An aspartate, the second of a consecutive pair, places a negative charge in a loop just beyond a helix rich in alanine and arginine. Together with nearby strands and a second loop, these form the site considered here, on a YCII-related domain-containing protein from Actinomycetes. The binder is an antibody Fv.

Target sequence: MNHYLLIYGRREGRLLAQEEFRDGRAALRGRFAAEARYADDPDVEVVVLGSRSLEGLKKTHARYFASVQDIAASALR

Starting design: VH: QVQLQQSGPRLVRPSQTLSLTCAISGDSVTSVTETWNWIRQSPSRGLEWLGYTYYPGRWKNDYAVSVKSRITVNPDTSRNQFTLQLNSVTPEDTALYYCARPESSVYFGYWGQGTLVTVSS VL: QSALTQPASVSGSPGQSITISCTGTSSDTRRWVLVSWYQQHPDKAPKVLLYYSDVRASGVSSRFSGSKSGNTASLTISGLQAEDQADYHCSSLLGRNRFVFGGGTKLTVL

Heavy-chain and light-chain residues carry the prefixes H: and L:, while target residues have none. Numbering is sequential along each chain and follows no antibody scheme. Every structure, and every gain, loss or lack of change, is estimated by computation rather than measured. Each design is built on and compared with the baseline, the best sequence up to that point.

## Design 1: H:R58 and L:Y52

The pair H:R58->H, in CDR-H2, and L:Y52->V, in CDR-L2, comes out behind in the prediction. Neither this design nor the starting one can be placed reliably on the target, so contacts cannot explain the result. The starting design remains the baseline.

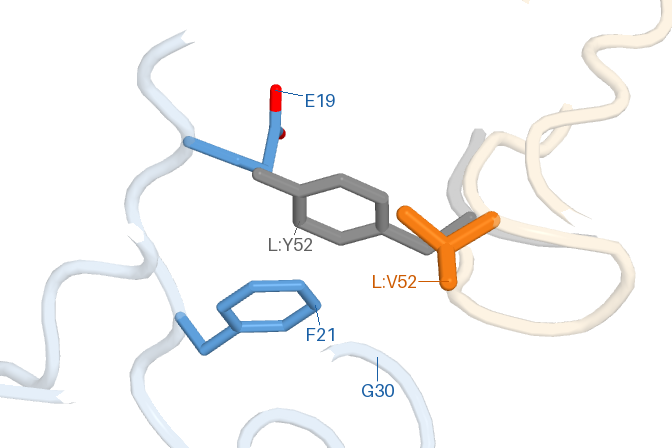
L:Y52->V near target E19, F21 and G30, with the old binder laid onto the new pose, the old side chain gray, the new one orange and target residues blue. These views use one predicted model apiece and draw its polar contacts as dashes; the text follows the consensus of the predictions, so the two can differ.

## Design 2: H:S105 and L:V33

With H:S105->I in CDR-H3 and L:V33->D in the framework, predicted affinity rises. The complex now has a well-defined geometry, in which H:I105 rests on A33 and A34 of the target helix and L:D33 lies against R29. Alanines leave room for a larger hydrophobic partner, and a carboxylate complements arginine, so either substitution could contribute. Both enter the baseline.

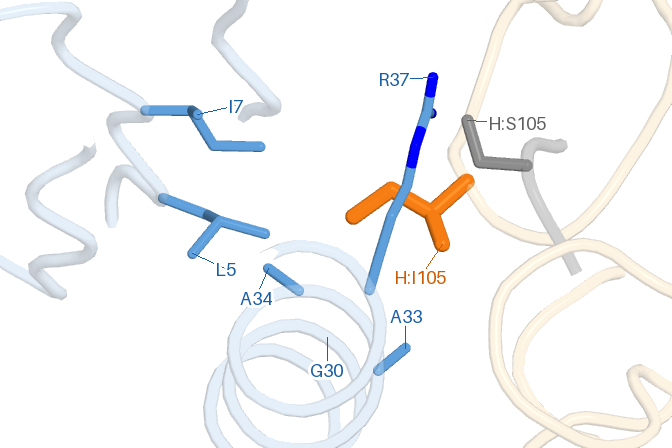
H:S105->I among target L5, I7, G30, A33, A34 and R37.

## Design 3: H:P56

H:P56->S, in CDR-H2, is strongly favored by the calculation. Proline makes a backbone hydrogen bond to R11, whereas serine hydrogen-bonds to the loop aspartate D41. Nearby, H:Y54 gains its own hydrogen bond to D41 and settles against D41 and R37, although H:T33 leaves L16 and L:R96 leaves R37.

Serine supplies a hydroxyl and lifts proline's constraint on the backbone, which plausibly lets CDR-H2 gather around the carboxylate. The substitution is carried forward.

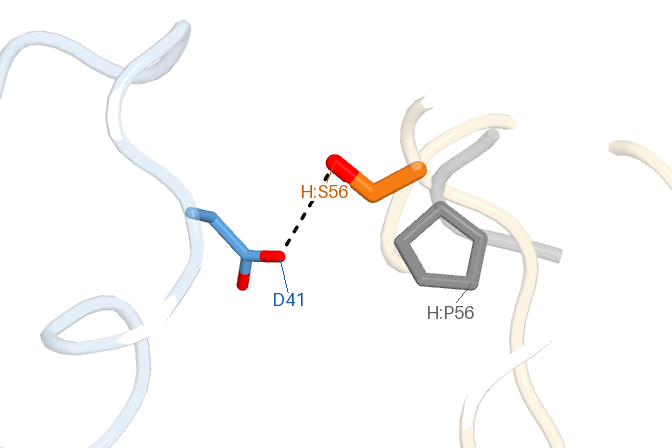
H:P56->S beside target D41.

## Design 4: H:V32

In CDR-H1, H:V32->P is predicted to be tolerated, with no clear gain. Valine and proline both lie against E12 and L16, and their similar size and nonpolar character may make them interchangeable here. The baseline keeps valine.

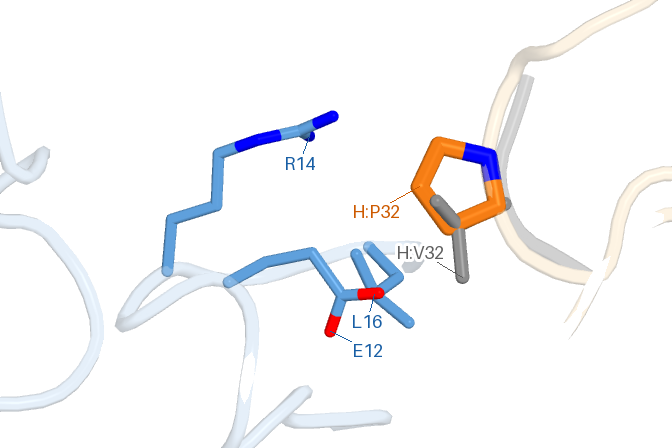
H:V32->P with target E12, R14 and L16.

## Design 5: H:S56 and L:D33

Combining H:S56->R with L:D33->N is expected to hurt. In place of serine's hydrogen bond, arginine forms salt bridges with E12 and D41 and reaches L16, but it also brings positive charge close to R11. H:T33 trades its contacts with R37 and Y38 for L16, H:Y54 leaves R37, and H:I105 gains I7. L:N33 still touches R29, now without a complementary charge.

New salt bridges need not pay for repulsion and rearrangement, though the cost cannot be assigned to either substitution alone. Neither is kept.

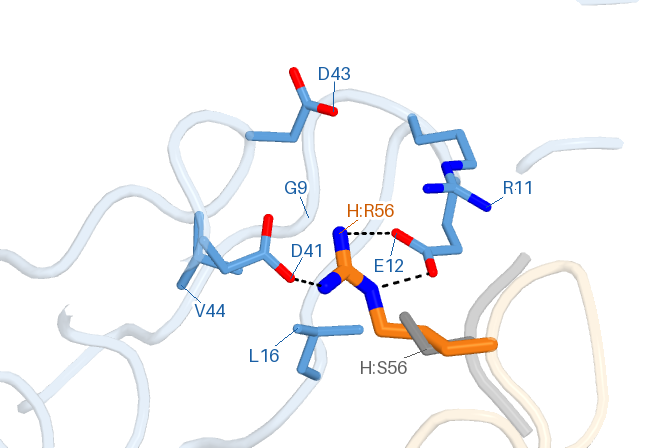
H:S56->R with target G9, R11, E12, L16, D41, D43 and V44, the old binder laid onto the new pose.

## Design 6: H:S56

Predicted affinity falls sharply with H:S56->G. Glycine has no hydroxyl to offer D41 and only grazes it. The loss spreads: H:Y54 no longer packs against D41, H:K60 loses its salt bridge to it, and H:T33 shifts from Y38 to L16. This single substitution suggests that the serine side chain helps organize its neighbors, and that its value goes beyond the removal of proline. Serine stays.

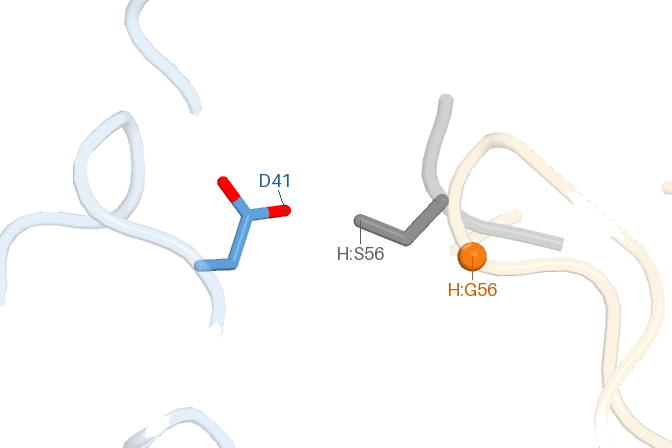
H:S56->G beside target D41.

## Design 7: H:V32, H:T33 and L:L34

The set H:V32->Y, H:T33->L and L:L34->P comes out far behind in the prediction. The enlarged CDR-H1 touches more of the target: H:Y32 adds a hydrogen bond to R11, and H:L33 spreads from Y38 to L16, D41 and V44 while giving up threonine's backbone hydrogen bond to R37. However, H:S56 loses its bond to D41, and H:Y54 its packing on R37 and D41.

In the light framework, L:P34 keeps A33 but loses leucine's contacts with R29 and F32, and L:D54 approaches the like-charged D23. Crowding of CDR-H2 and poorer helix coverage are both possible causes. The baseline is unchanged.

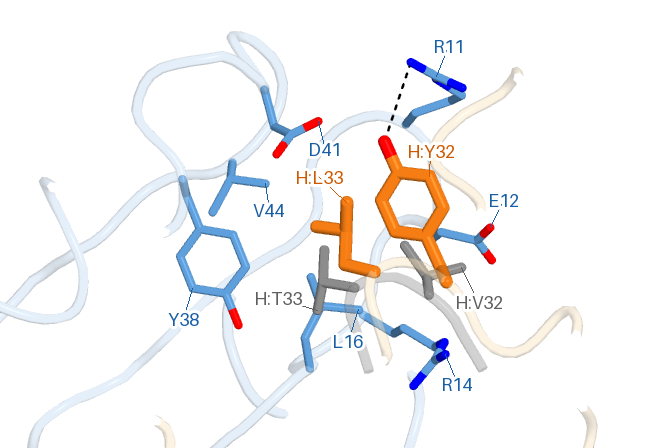
H:T33->L and H:V32->Y with target R11, E12, R14, L16, Y38, D41 and V44.

## Design 8: H:V32, L:L93 and L:N97

Together, H:V32->P and the CDR-L3 substitutions L:L93->F and L:N97->G are predicted to be advantageous. H:P32 preserves the contacts with E12 and L16. Where leucine has no consistent partner, L:F93 reaches A33 and R37. L:G97 gives up asparagine's packing on R37 and its hydrogen bond to that residue's backbone, while neighboring L:R96 gains a main-chain hydrogen bond with A36.

Because the proline alone is neutral in design 4, the gain probably arises in CDR-L3, though the effects there are not separated. All three substitutions join the baseline.

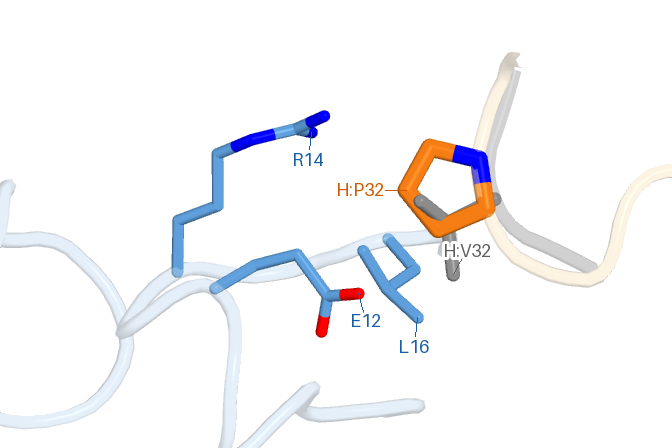
H:V32->P near target E12, R14 and L16.

## Design 9: L:G95

L:G95->N leaves predicted affinity essentially unchanged. Both residues merely brush A36, so the amide added to CDR-L3 appears to find no useful partner. Glycine is retained.

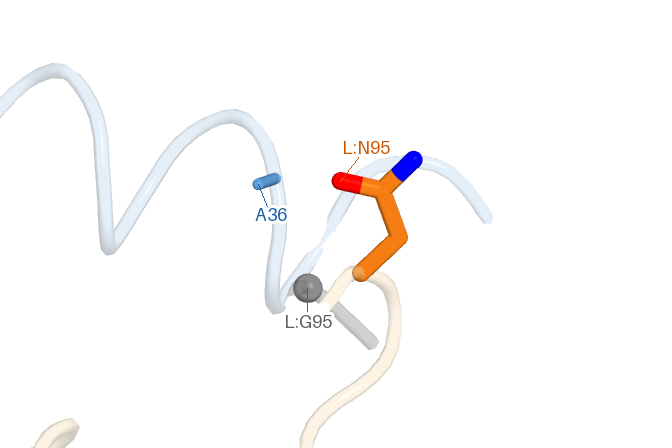
L:G95->N beside target A36.

## Design 10: H:S56, H:S104 and L:Y52

The calculation strongly disfavors the combination of H:S56->H, H:S104->Y and L:Y52->Q. The variant has no dependable placement, so only the old contacts can be described. In the baseline, H:S56 hydrogen-bonds to D41, and both H:S104 and L:Y52 to E19. The tyrosine also covers E19, F21, R29 and G30 and makes a backbone hydrogen bond to R29. The partners of both acidic residues thus change at once, leaving the cause unresolved. The baseline stands.

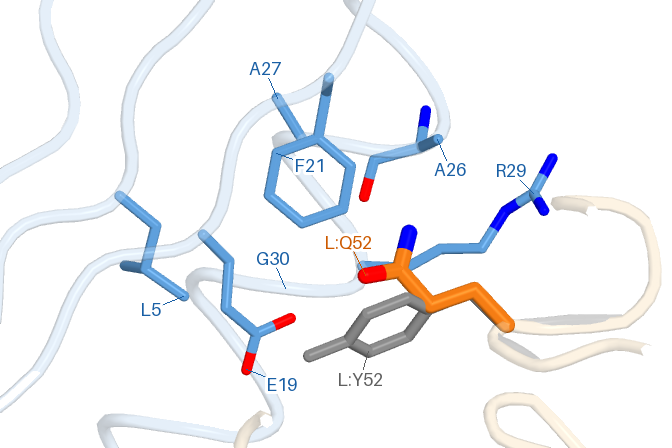
L:Y52->Q with target L5, E19, F21, A26, A27, R29 and G30, the variant laid onto the earlier design's pose.

## Design 11: H:G57 and H:I105

H:G57->R with H:I105->L comes out level in the prediction. Glycine scarcely meets R11, whereas arginine lies against it and forms a salt bridge with D43, so repulsion may offset attraction. Leucine preserves isoleucine's backbone hydrogen bond to E19 and its packing on A33, A34 and R37, and adds Y38. Either hydrophobic shape seems to fit, but neither substitution is adopted.

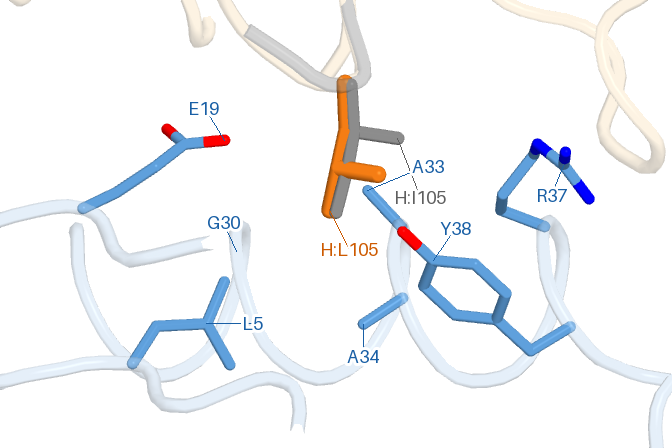
H:I105->L among target L5, E19, G30, A33, A34, R37 and Y38.

## Design 12: H:K60

The CDR-H2 substitution H:K60->H is predicted to be neutral. Lysine hydrogen-bonds to the backbone of D40 and forms a salt bridge with D41, while histidine makes no lasting contact. The contacts do not explain why this costs so little, although the expense of removing water from charged groups can cancel much of their attraction. Lysine remains.

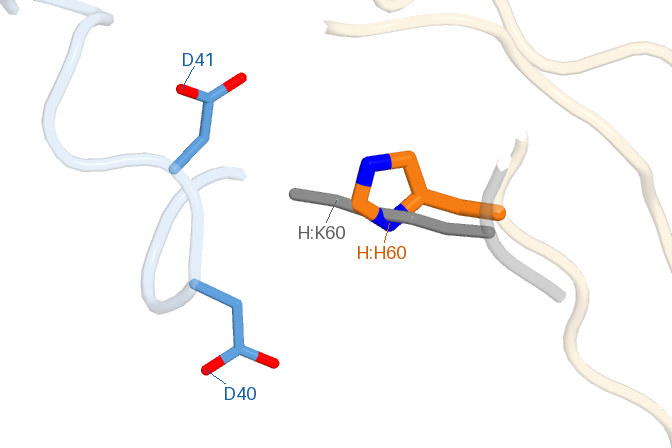
H:K60->H near target D40 and D41.

## Design 13: H:S56, L:D33 and L:F93

Making H:S56->L, L:D33->N and L:F93->W together is predicted to be very damaging. Leucine touches Y38 and D41, but its side chain cannot replace serine's hydrogen bond. H:Y54 also loses its bond to D41, H:P32 leaves E12, and H:T33 moves from Y38 to L16. L:N33 stays on R29, and L:W93 adds A36 to the contacts phenylalanine makes.

Depriving D41 of hydroxyl partners is a likely cause, although the light-chain substitutions cannot be judged separately. None is carried forward.

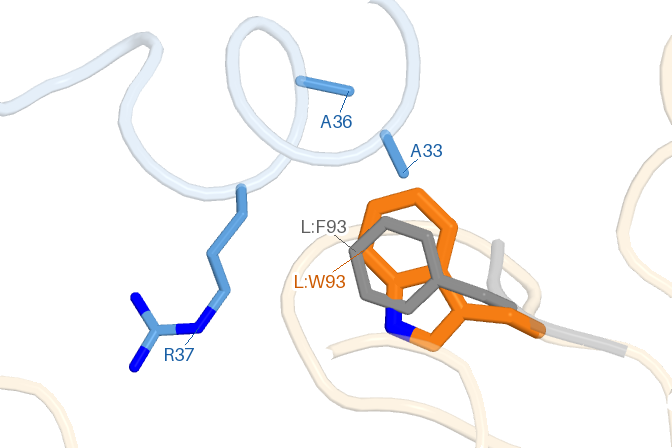
L:F93->W with target A33, A36 and R37.

## Design 14: H:P32, H:S56 and H:K60

Predicted affinity falls with H:P32->Y, H:S56->D and H:K60->N. Tyrosine keeps the contacts with E12 and L16, but H:D56 sets a negative charge beside D41, where serine offers a hydrogen bond. H:N60 lacks lysine's links to D40 and D41. H:Y54 also disengages from D41 and H:I105 from R37, while H:T33 gains a hydrogen bond to Y38. Since lysine's contacts appear dispensable in design 12, carboxylate repulsion is a reasonable suspect. The baseline holds.

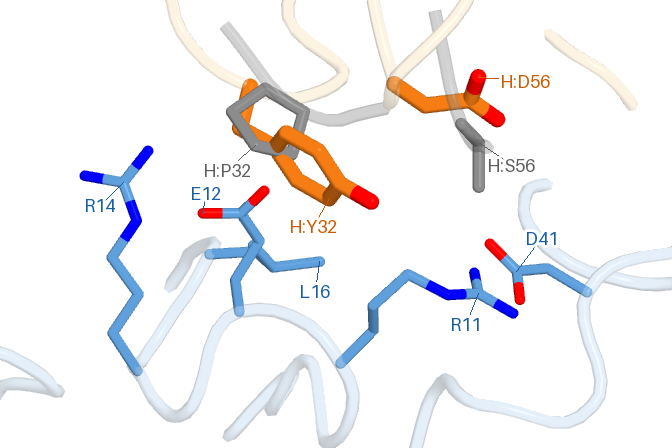
H:P32->Y and H:S56->D with target R11, E12, R14, L16 and D41.

## Design 15: L:F93

On its own, L:F93->I is disfavored by the calculation. Isoleucine still meets A33 but no longer reaches R37. A flat aromatic ring probably spans the alanine and the long arginine side chain better than a branched aliphatic group does, which also fits leucine's lack of steady contact here. Phenylalanine is kept.

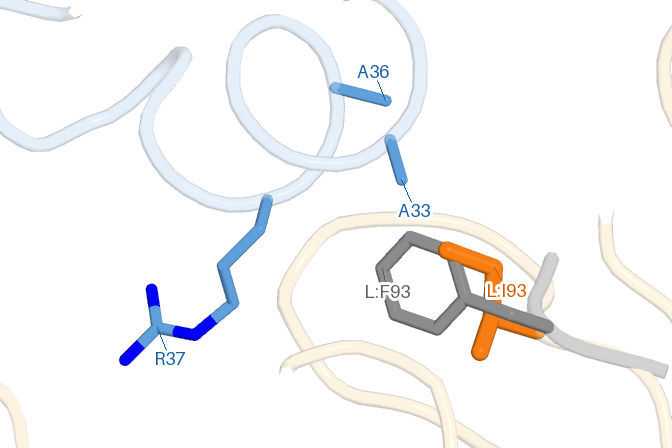
L:F93->I with target A33, A36 and R37.

## Design 16: H:K60

H:K60->R is expected neither to help nor to hurt. Arginine reproduces lysine's hydrogen bond to the D40 backbone and its salt bridge with D41, as suits another long, positive side chain. The baseline retains lysine.

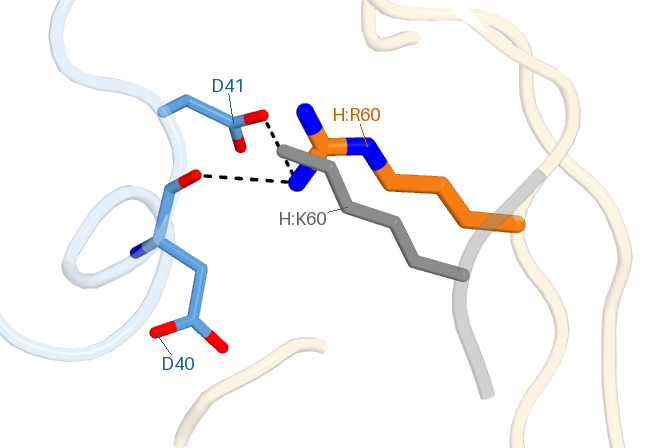
H:K60->R near target D40 and D41.

## Design 17: H:P32 and H:I105

The pair H:P32->D and H:I105->Q is expected to hurt severely. Aspartate exchanges packing on E12 and L16 for a salt bridge with R14. Glutamine stays on A33 and A34 and hydrogen-bonds to the backbones of G30 and A34, but loses R37 and the backbone bond to E19. Elsewhere, H:Y54 separates from D41, H:T33 shifts from Y38 to L16, and L:D33 gains a salt bridge with R29.

The new polar contacts apparently fail to repay the lost packing and the disturbance at D41, though neither substitution is tested alone. Both are dropped.

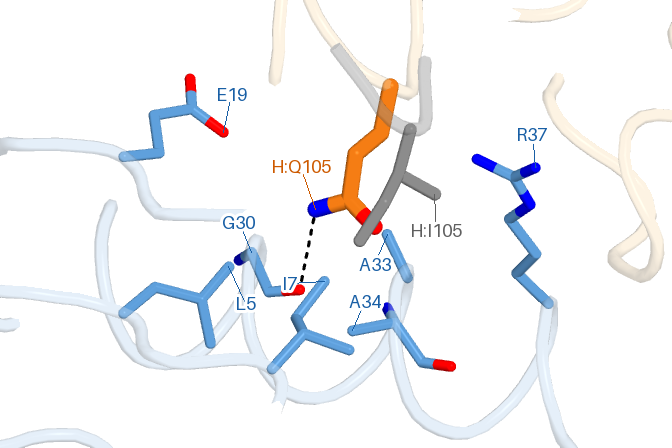
H:I105->Q among target L5, I7, E19, G30, A33, A34 and R37.

## Design 18: L:R96

L:R96->G is predicted to be tolerated, with little change either way. Arginine's packing and salt bridge with D40 disappear, but the main-chain hydrogen bond with A36 survives. Any contribution from this position may therefore come chiefly from its backbone. Arginine stays in the baseline.

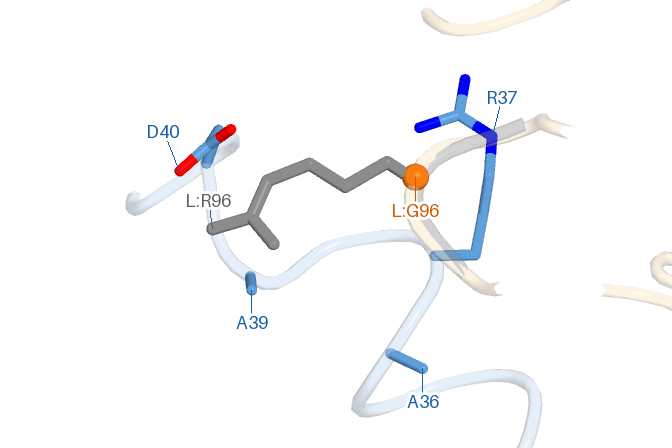
L:R96->G with target A36, R37, A39 and D40.

## What the target wants

Design 8 is the best of the series and comes out far ahead of the starting design in the prediction. It differs from the start by H:V32->P, H:P56->S, H:S105->I, L:V33->D, L:L93->F and L:N97->G.

Final design: VH: QVQLQQSGPRLVRPSQTLSLTCAISGDSVTSPTETWNWIRQSPSRGLEWLGYTYYSGRWKNDYAVSVKSRITVNPDTSRNQFTLQLNSVTPEDTALYYCARPESIVYFGYWGQGTLVTVSS VL: QSALTQPASVSGSPGQSITISCTGTSSDTRRWDLVSWYQQHPDKAPKVLLYYSDVRASGVSSRFSGSKSGNTASLTISGLQAEDQADYHCSSFLGRGRFVFGGGTKLTVL

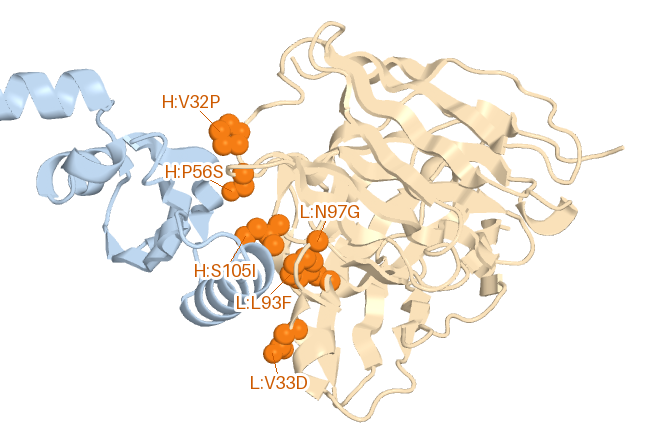
The whole final complex, with the target pale blue, the binder pale orange and side chains that differ from the start shown as orange spheres.

The predictions most clearly favor a small, neutral hydrogen-bond donor beside D41. H:S56 fills this role alongside H:Y54. Proline and glycine are each far behind serine, and every combination that puts a bulky or charged residue there is also disfavored.

Along the helix, the calculation favors nonpolar coverage: an aromatic ring, L:F93, across A33 and R37, and probably an aliphatic side chain such as H:I105, or leucine in its place, over A33 and A34. In the modelled complex, the hydroxyl-bearing H:S104 and L:Y52 engage E19, while L:D33, L:L34 and L:D54 surround R29, though none of these is tested alone.

Other positions are more forgiving. H:P32 can be valine, L:G95 can be asparagine, and the salt bridge of either H:K60 or L:R96 can be removed at little predicted cost. The predictions argue against crowding D41, facing it with a hydrophobic or negative side chain in place of serine, or adding polar contacts at the expense of packing on the helix.